Researcher: The target is a LysR substrate-binding domain-containing protein from Lactobacillus, possibly just one domain of it: MKYYHLFSGHFVAIIPVDHHLSDRVELELDDLAGEKILLMDNNWCPPEQLKLQETIRKKVDDLDISYVNDVEIVSLMVKAGLGITVMPSFVAIEKADEIKAVKLNYPCPAGLWPGLPKR
The starting binder is this nanobody: DVQLVESGGGLVQPGGSLRLSCAASGFTVSSASMGWFRQAPGKEREFIGAIRRGIGRTYYEVSEKGRFTISRDNSKNTLYLQMNSLRPEDTAVYYCAAPLRRSSTGFISYWGQGTLVTVSS

Computed backbone of the complex, before any changes:
């Protein structure tokens, strides 16, 4: 679909509150090296999300990456301490005392984003 | 020397129950977040639920809530999956997993070999 959503924002890492990165104001993508990473592989992902995930794949050992095909499942896995994920800030609309959204220093171009397929 | 060994699978009738065990060695189960997963023939591996390190809060995929219960016994260093009201669609190989920091360079997800659960109609 064309012009689902106008967006001006940023990407975040979704991190368990007791994780050593959760207290950071901002993260570089290099900070994710050596962490367990959960990435999205369903085809609702906006192109900008897919570009971010490709950039992360270059920085993180493939053995540290797991693919998840549902936003709700990935959120449960992060809450359970099974890994860290990344998403646009507007997707991270979860009021939880067990996870934190920490800004990623990665360009998020202002513009038009496809609408989110779930929730 | 991290190792996870699942057991307790087998043949069960619909409506029945099974308890799966995941015996861990090389780490303490209470110090790790651990999950249960399953893979049916021809399907992708799916998340069932997990237990958080430390206090042991549990999390379940919505469709499994109420039928499956995750617990652990620290004295036996074992993770459990209690499955009730079993259905033919629960037929799968069941795996436990733990993402553990292997070194300063990364985490490794450790998996058991799996245990087969067959629910006959």
């Amino acid at each position: 679909m064309k012009y689902y959503h106008l967006f001006s924002g940023h990407f975040v890492a979704i991190i368990p509150v007791d994780h050593h990165l959760s207290d950071r104001v901002e993260l570089e993508l290099d900070d994710l090296a050596g962490e367990k990473i959960l990435l999205m592989d369903n085809n609702w992902c906006p192109p900008e999300q897919l570009k971010l995930q490709e950039t992360i794949r270059k920085k993180v050992d493939d053995l540290d990456i797991s693919y998840v095909n549902d936003v709700e499942i990935v959120s449960l896995m992060v809450k359970a301490g099974l890994g860290i994920t990344v998403m646009p800030s507007f997707v991270a609309i979860e009021k939880a005392d067990e996870i934190k959204a920490v800004k990623l220093n990665y360009p998020c171009p202002a513009g038009l984003w496809p609408g989110l397929p779930k929730r | 020397d991290v190792q996870l060994v699942e057991s307790g699978g087998g043949l069960v009738q619909p409506g029945g129950s099974l308890r799966l065990s995941c015996a861990a060695s090389g780490f303490t189960v209470s110090s790790a977040s651990m999950g249960w997963f399953r893979q049916a023939p021809g399907k992708e591996r799916e998340f069932i639920g997990a237990i958080r390190r430390g206090i042991g809060r549990t999390y379940y995929e919505v469709s499994e809530k109420g039928r499956f219960t995750i617990s652990r016994d620290n004295s036996k260093n074992t993770l459990y999956l209690q499955m009730n009201s079993l259905r033919p669609e629960d037929t799968a190989v069941y795996y436990c997993a733990a993402p553990l920091r292997r070194s300063s360079t990364g985490f490794i997800s450790y998996w058991g070999q799996g245990t087969l659960v067959t629910v006959s109609s």
Where is the site?

Modeller: It spans a largely hydrophobic patch around target I73, L76, M77, A80 and L82, bordered by charged D18, E35, K36, D64 and E98. Numbering runs sequentially along each chain, without an antibody scheme. All structures and binding changes here are computed predictions, not observations.

Researcher: Call the best design so far the parent. Give me a call on binder change F107R: keep, cut, or indifferent?

Modeller: Cut; predicted binding worsens. In CDR3, F107 rests against target E35 and K36, and its backbone hydrogen-bonds to D64. The variant has no reliable placement. Arginine may lose the ring's packing while bringing positive charge near K36.

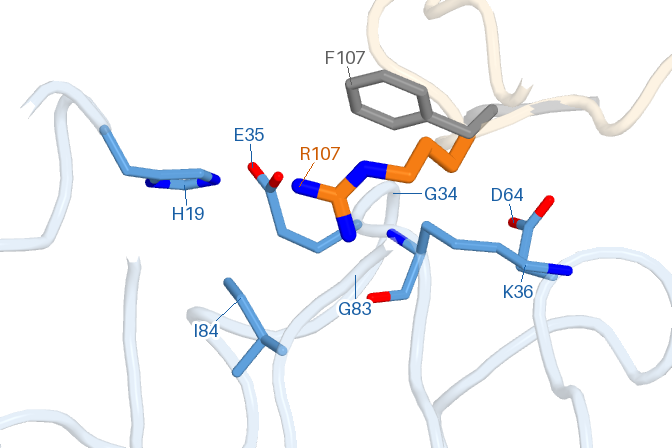
F107R on the parent's pose, with the old side chain gray, the new one orange, and target residues including E35, K36 and D64 blue. Only one of the repeated predictions is pictured each time, with dashes for its possible hydrogen bonds; the text goes by what most predictions agree on, which may be fewer bonds.

Researcher: Would S33I make the binder better?

Modeller: Probably not; predicted binding is far worse. S33 in CDR1 hydrogen-bonds to the target's A80 backbone and touches G81. No dependable complex emerges with isoleucine, which lacks the hydroxyl and may be too bulky so near the target backbone.

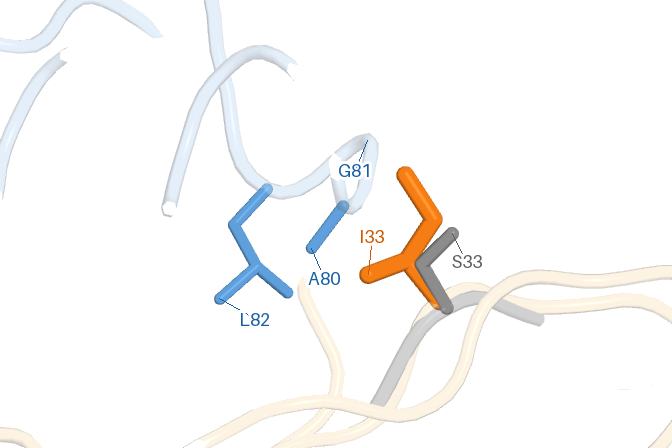
S33I on the parent's pose, beside target A80, G81 and L82.

Researcher: Characterise the binding outcome of R52W.

Modeller: Severely impaired, the prediction says. R52 in CDR2 forms a salt bridge with target D18, hydrogen-bonds to the K79 backbone and touches A80. Tryptophan's placement is uncertain, but a neutral ring cannot replace that charge pair.

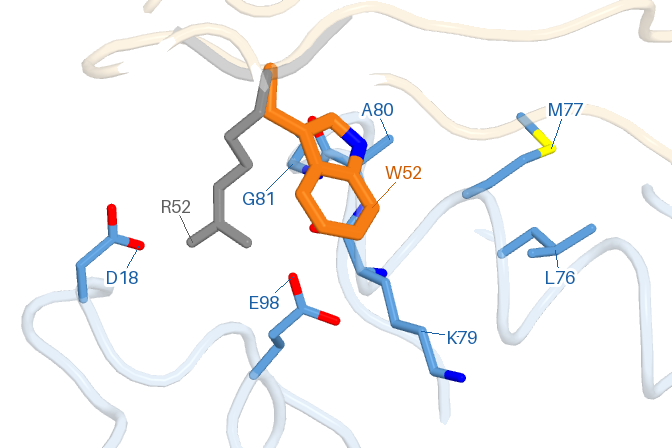
R52W on the parent's pose, near target D18, K79 and A80.

Researcher: Is Y59D expected to enhance or reduce affinity?

Modeller: It is expected to reduce it sharply. Y59 in CDR2 lies against target K79, A80 and E98, hydrogen-bonding to E98. The new contacts are unresolved, but aspartate removes the ring and plausibly repels E98.

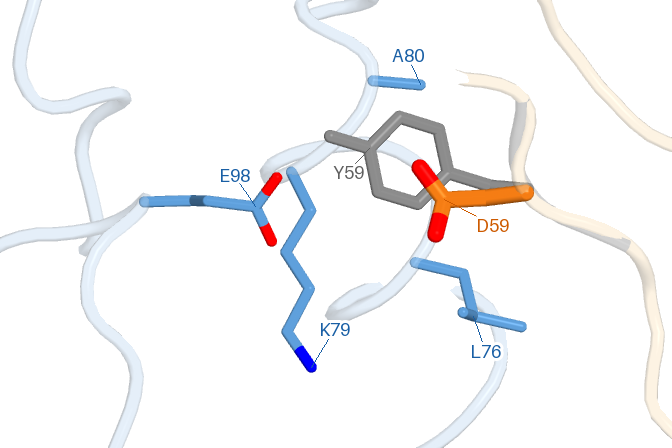
Y59D on the parent's pose, with target L76, K79, A80 and E98.

Researcher: Does P99D+F107Y retain, exceed or fall short of the parent's binding?

Modeller: It is predicted to fall short. In the parent's CDR3, P99 meets target L82, while F107 meets E35, K36 and D64. The variant has no trustworthy pose, and this pair alone cannot show which change is responsible.

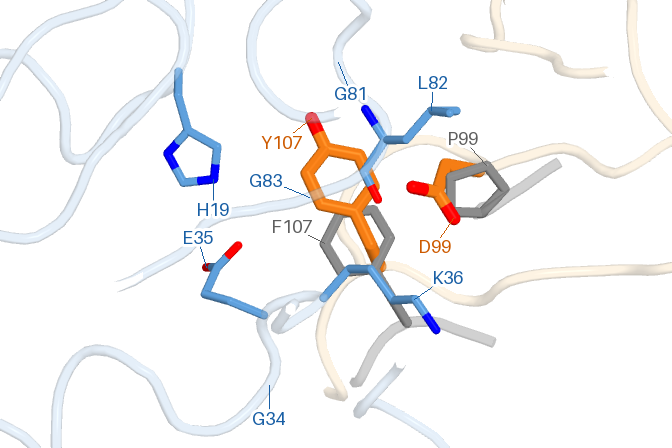
P99D+F107Y on the parent's pose, near target E35, K36 and L82.

Researcher: Rate P99D on its own.

Modeller: Most likely harmful to modelled binding. The placement is again uncertain, but replacing proline with a charge beside the target's hydrophobic L82 is plausibly costly. That could account for the previous loss without implicating tyrosine.

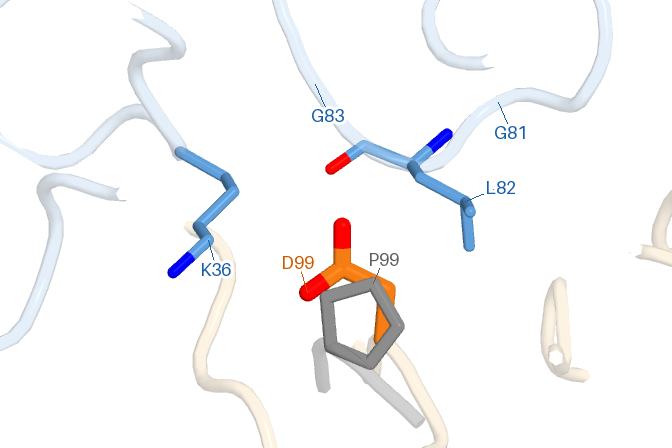
P99D on the parent's pose, beside target K36 and L82.

Researcher: Keep or cut A50I?

Modeller: Cut; predicted binding worsens greatly. The methyl group of A50 in CDR2 sits against target L82. Isoleucine probably overfills that space, though there is no credible pose to confirm it.

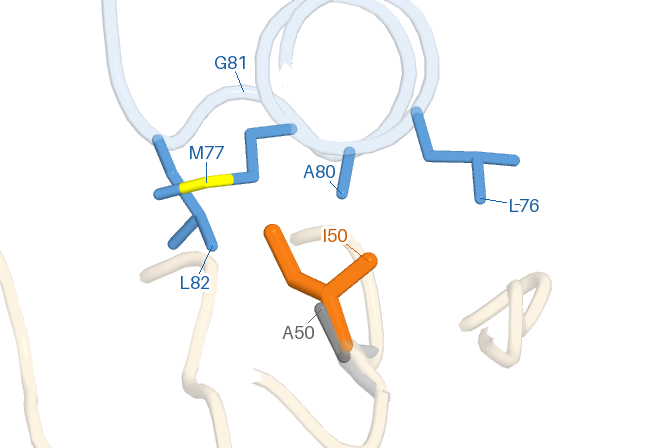
A50I on the parent's pose, near target M77, A80 and L82.

Researcher: Would S109D make the binder better?

Modeller: Probably, yes; predicted binding improves. S109 in CDR3 hydrogen-bonds to target K36. Aspartate turns that into a salt bridge and adds a hydrogen bond to target S66, so complementing the lysine's charge seems to help. This variant becomes the parent.

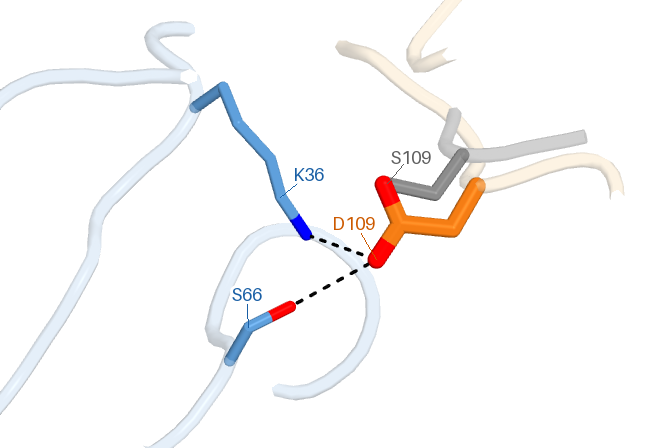
S109D with target K36 and S66.

Researcher: Characterise the outcome of Y59L+G106A.

Modeller: Heavily impaired binding is predicted, with no settled pose. Leucine lacks Y59's ring and the hydroxyl that bonds to target E98. Alanine adds bulk in CDR3, where G106 only grazes target G34 and D64. Either change could be responsible.

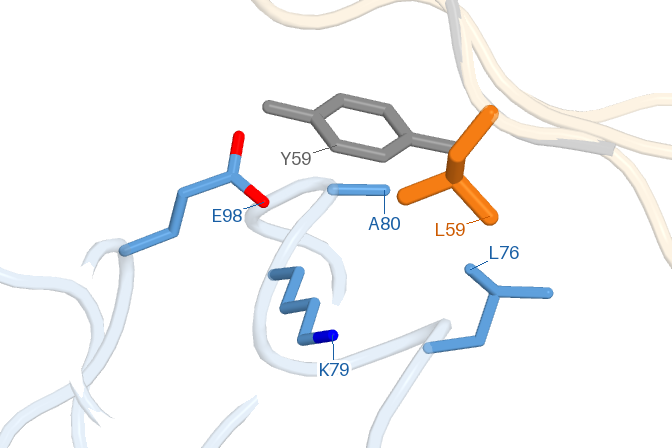
Y59L on the parent's pose, beside target K79, A80 and E98.

Researcher: Should F107L enhance or reduce affinity?

Modeller: A large reduction is expected. In this parent, F107 lies along target G34, E35 and K36, with its backbone bonded to D64. The variant cannot be placed reliably, but hydrophobicity alone seems insufficient here; the flat ring may matter.

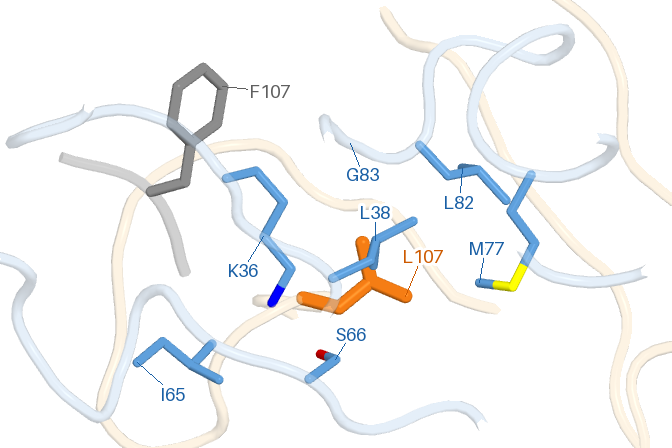
F107L on the parent's pose, with target K36, L38 and L82.

Researcher: How does G106Y compare with the parent?

Modeller: Its computed binding falls far short. Glycine's faint contacts with target G34 and D64 do not explain this, and tyrosine's are undetermined. The loop may need glycine's small size or backbone freedom.

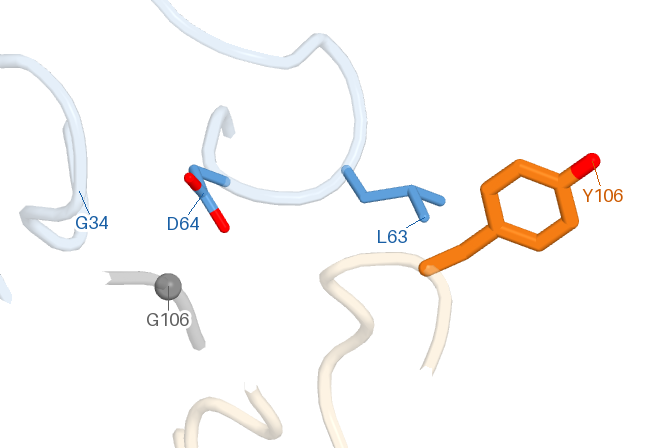
G106Y on the parent's pose, near target G34, L63 and D64.

Researcher: Rate M34V+D109N.

Modeller: Very harmful, by prediction. Binder position 34 in CDR1 only brushes target L82 with either side chain. Neutral N109 loses the salt bridge to target K36 and the hydrogen bond to S66, scarcely reaching K36. That is a plausible cause, though M34V could also disturb the nanobody's core.

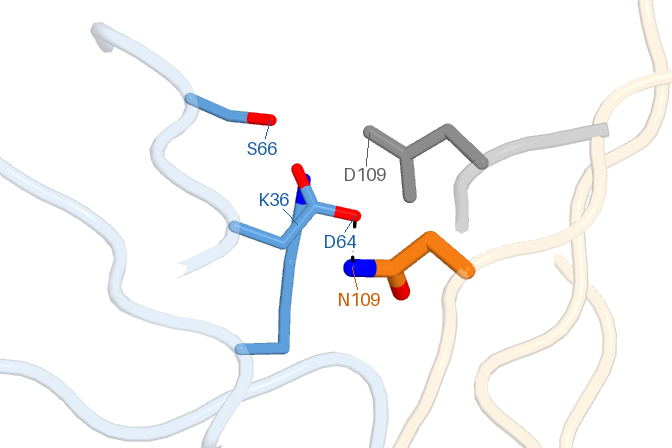
D109N with target K36, D64 and S66.

Researcher: Your call on T105A: keep, cut, or indifferent?

Modeller: Indifferent; predicted binding is about flat, and the parent stays. T105 in CDR3 shares a backbone-to-backbone hydrogen bond with target G34, whereas alanine just skims G34 and D64. Neither that bond nor the threonine side chain appears essential.

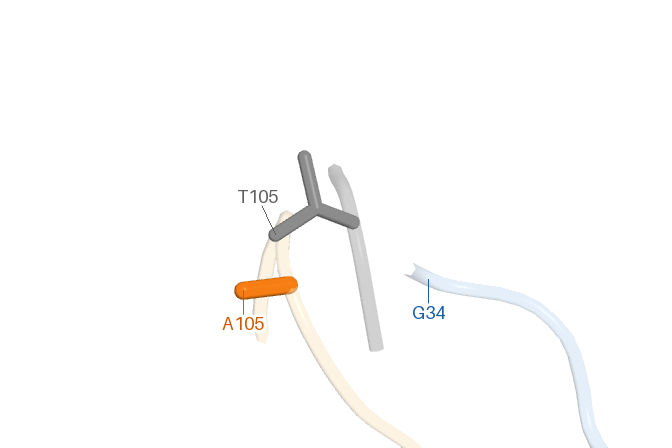
T105A beside target G34.

Researcher: Would R52W improve the parent that carries D109?

Modeller: Probably not; modelled binding again looks far worse, with no clear placement. R52 still pairs with target D18 in this parent, and D109 apparently cannot compensate for removing that salt bridge.

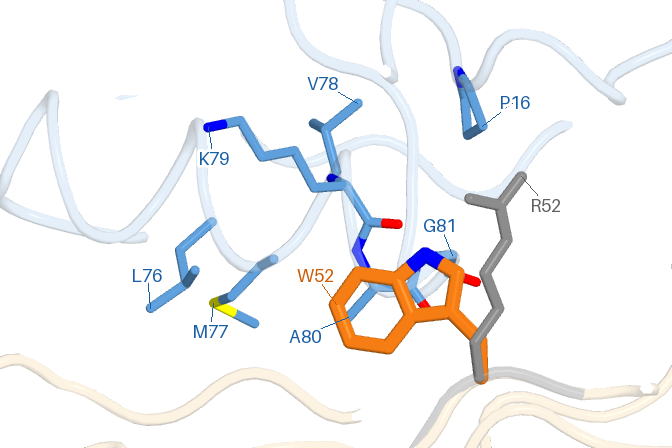
R52W on the parent's pose, near target P16, K79 and A80.

Researcher: Characterise the outcome of F107Y+I108R.

Modeller: Improved binding is predicted. Y107 keeps the packing against target E35 and K36, while its backbone bonds to G34 in place of D64. I108 has no steady contact, but R108 hydrogen-bonds to the target's D62 backbone and leans on D64. Arginine plausibly suits that acidic edge, although neither change is isolated. Both carry forward.

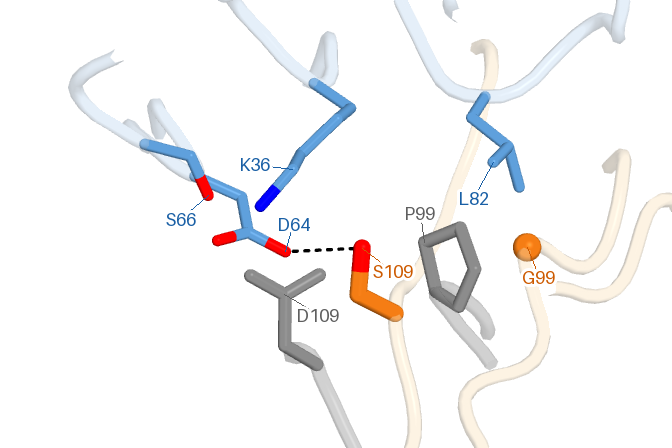
D109S+P99G with target K36, D64, S66 and L82.

Researcher: Before that pair is adopted, P99G+D109S comes first in order, made on the parent with only S109D. Is it expected to enhance or reduce affinity?

Modeller: It is expected to reduce it greatly, with no reliable pose. Glycine removes the proline ring lying against target K36 and L82, and may loosen the loop. Serine gives up the charge that pairs with K36. Their shares are unclear, and neither is kept, so F107Y+I108R follows from that same parent and replaces it.

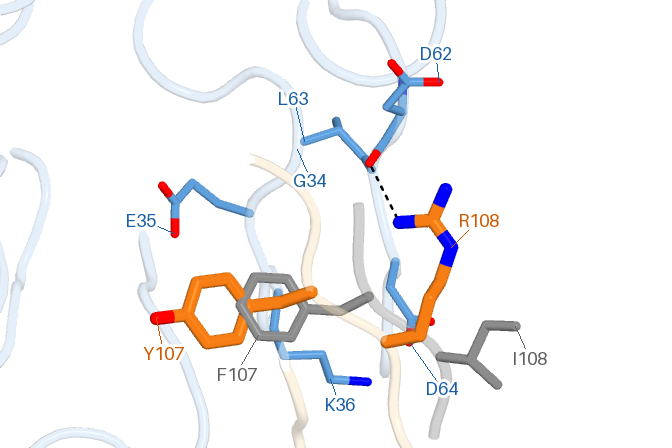
F107Y+I108R with target G34, E35, K36, D62 and D64.

Researcher: Does P99N retain, exceed or fall short of this new parent's binding?

Modeller: It is predicted to exceed it, and is kept. P99 touches target K36 and L82; N99 touches only L82. Elsewhere, binder R53 gains a hydrogen bond to the target's G81 backbone, while binder R101 and Y107 gain packing against target H20 and H19, respectively. Hydrogen bonds from binder R52, Y107 and D109 to target K79, G34 and D64 disappear. The benefit may come from this wider resettling, with neutral asparagine tolerated beside L82 better than aspartate.

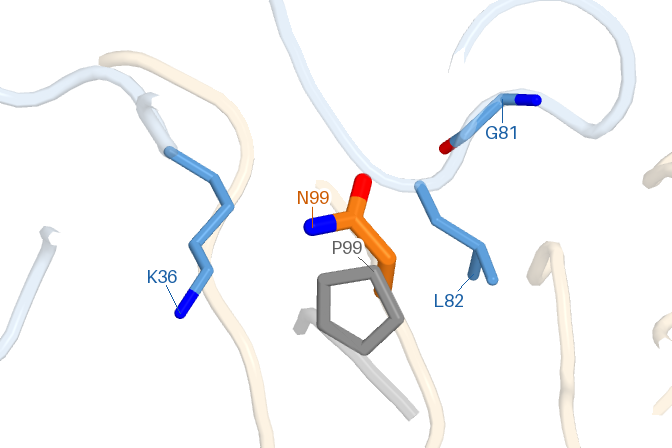
P99N with target K36, G81 and L82.

Researcher: Rate N99A+R101L.

Modeller: Most likely very harmful to predicted binding. In the parent's CDR3, N99 meets target L82 and R101 meets H20. The variant replaces both polar side chains and has no dependable pose, so the loss cannot be assigned to either.

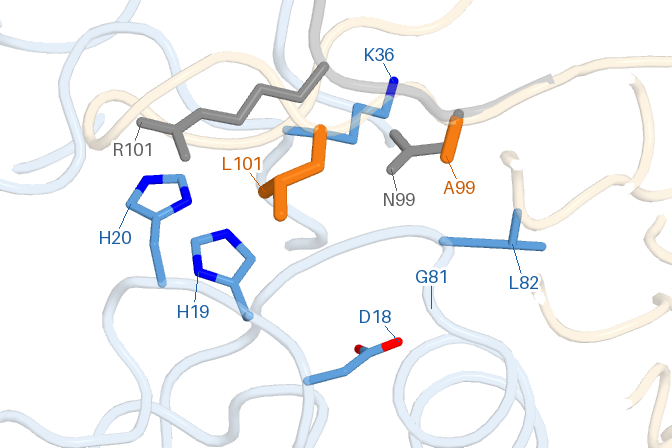
N99A+R101L on the parent's pose, near target H20 and L82.

Researcher: Which design is best overall?

Modeller: The one carrying P99N+F107Y+I108R+S109D, predicted to bind far better than the start: DVQLVESGGGLVQPGGSLRLSCAASGFTVSSASMGWFRQAPGKEREFIGAIRRGIGRTYYEVSEKGRFTISRDNSKNTLYLQMNSLRPEDTAVYYCAANLRRSSTGYRDYWGQGTLVTVSS

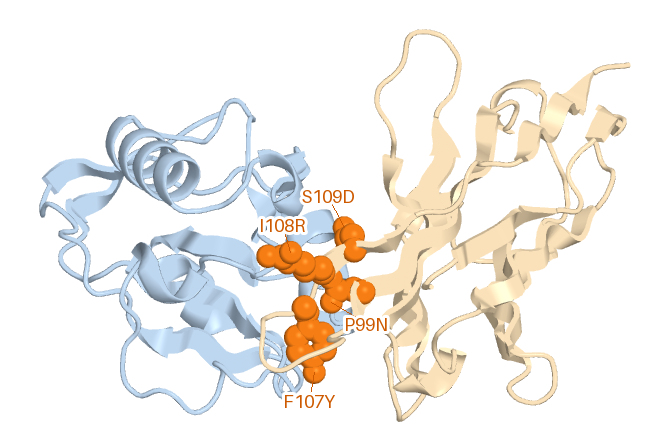
The whole final complex, with the target pale blue, the binder pale orange and side chains that differ from the start as orange spheres.

Researcher: What does this target want from a binder?

Modeller: The predictions favor a close fit over the hydrophobic patch, with complementary charges around it. Binder F37 and F47, never varied, cover target I73, L76 and M77, while small S33 and A50 fit against A80 to L82. Binder R52 pairs with target D18, and Y59 offers E98 a ring and a hydroxyl.

In CDR3, they favor an acid at 109 facing target K36, asparagine at 99, glycine at 106, and an aromatic residue at 107 together with R108, which finally forms a salt bridge with target D64. Position 105 tolerates alanine. They disfavor extra bulk at 33, 50 or 106, aspartate at 59 or 99, arginine or leucine at 107, and losing the charge at 52 or 109.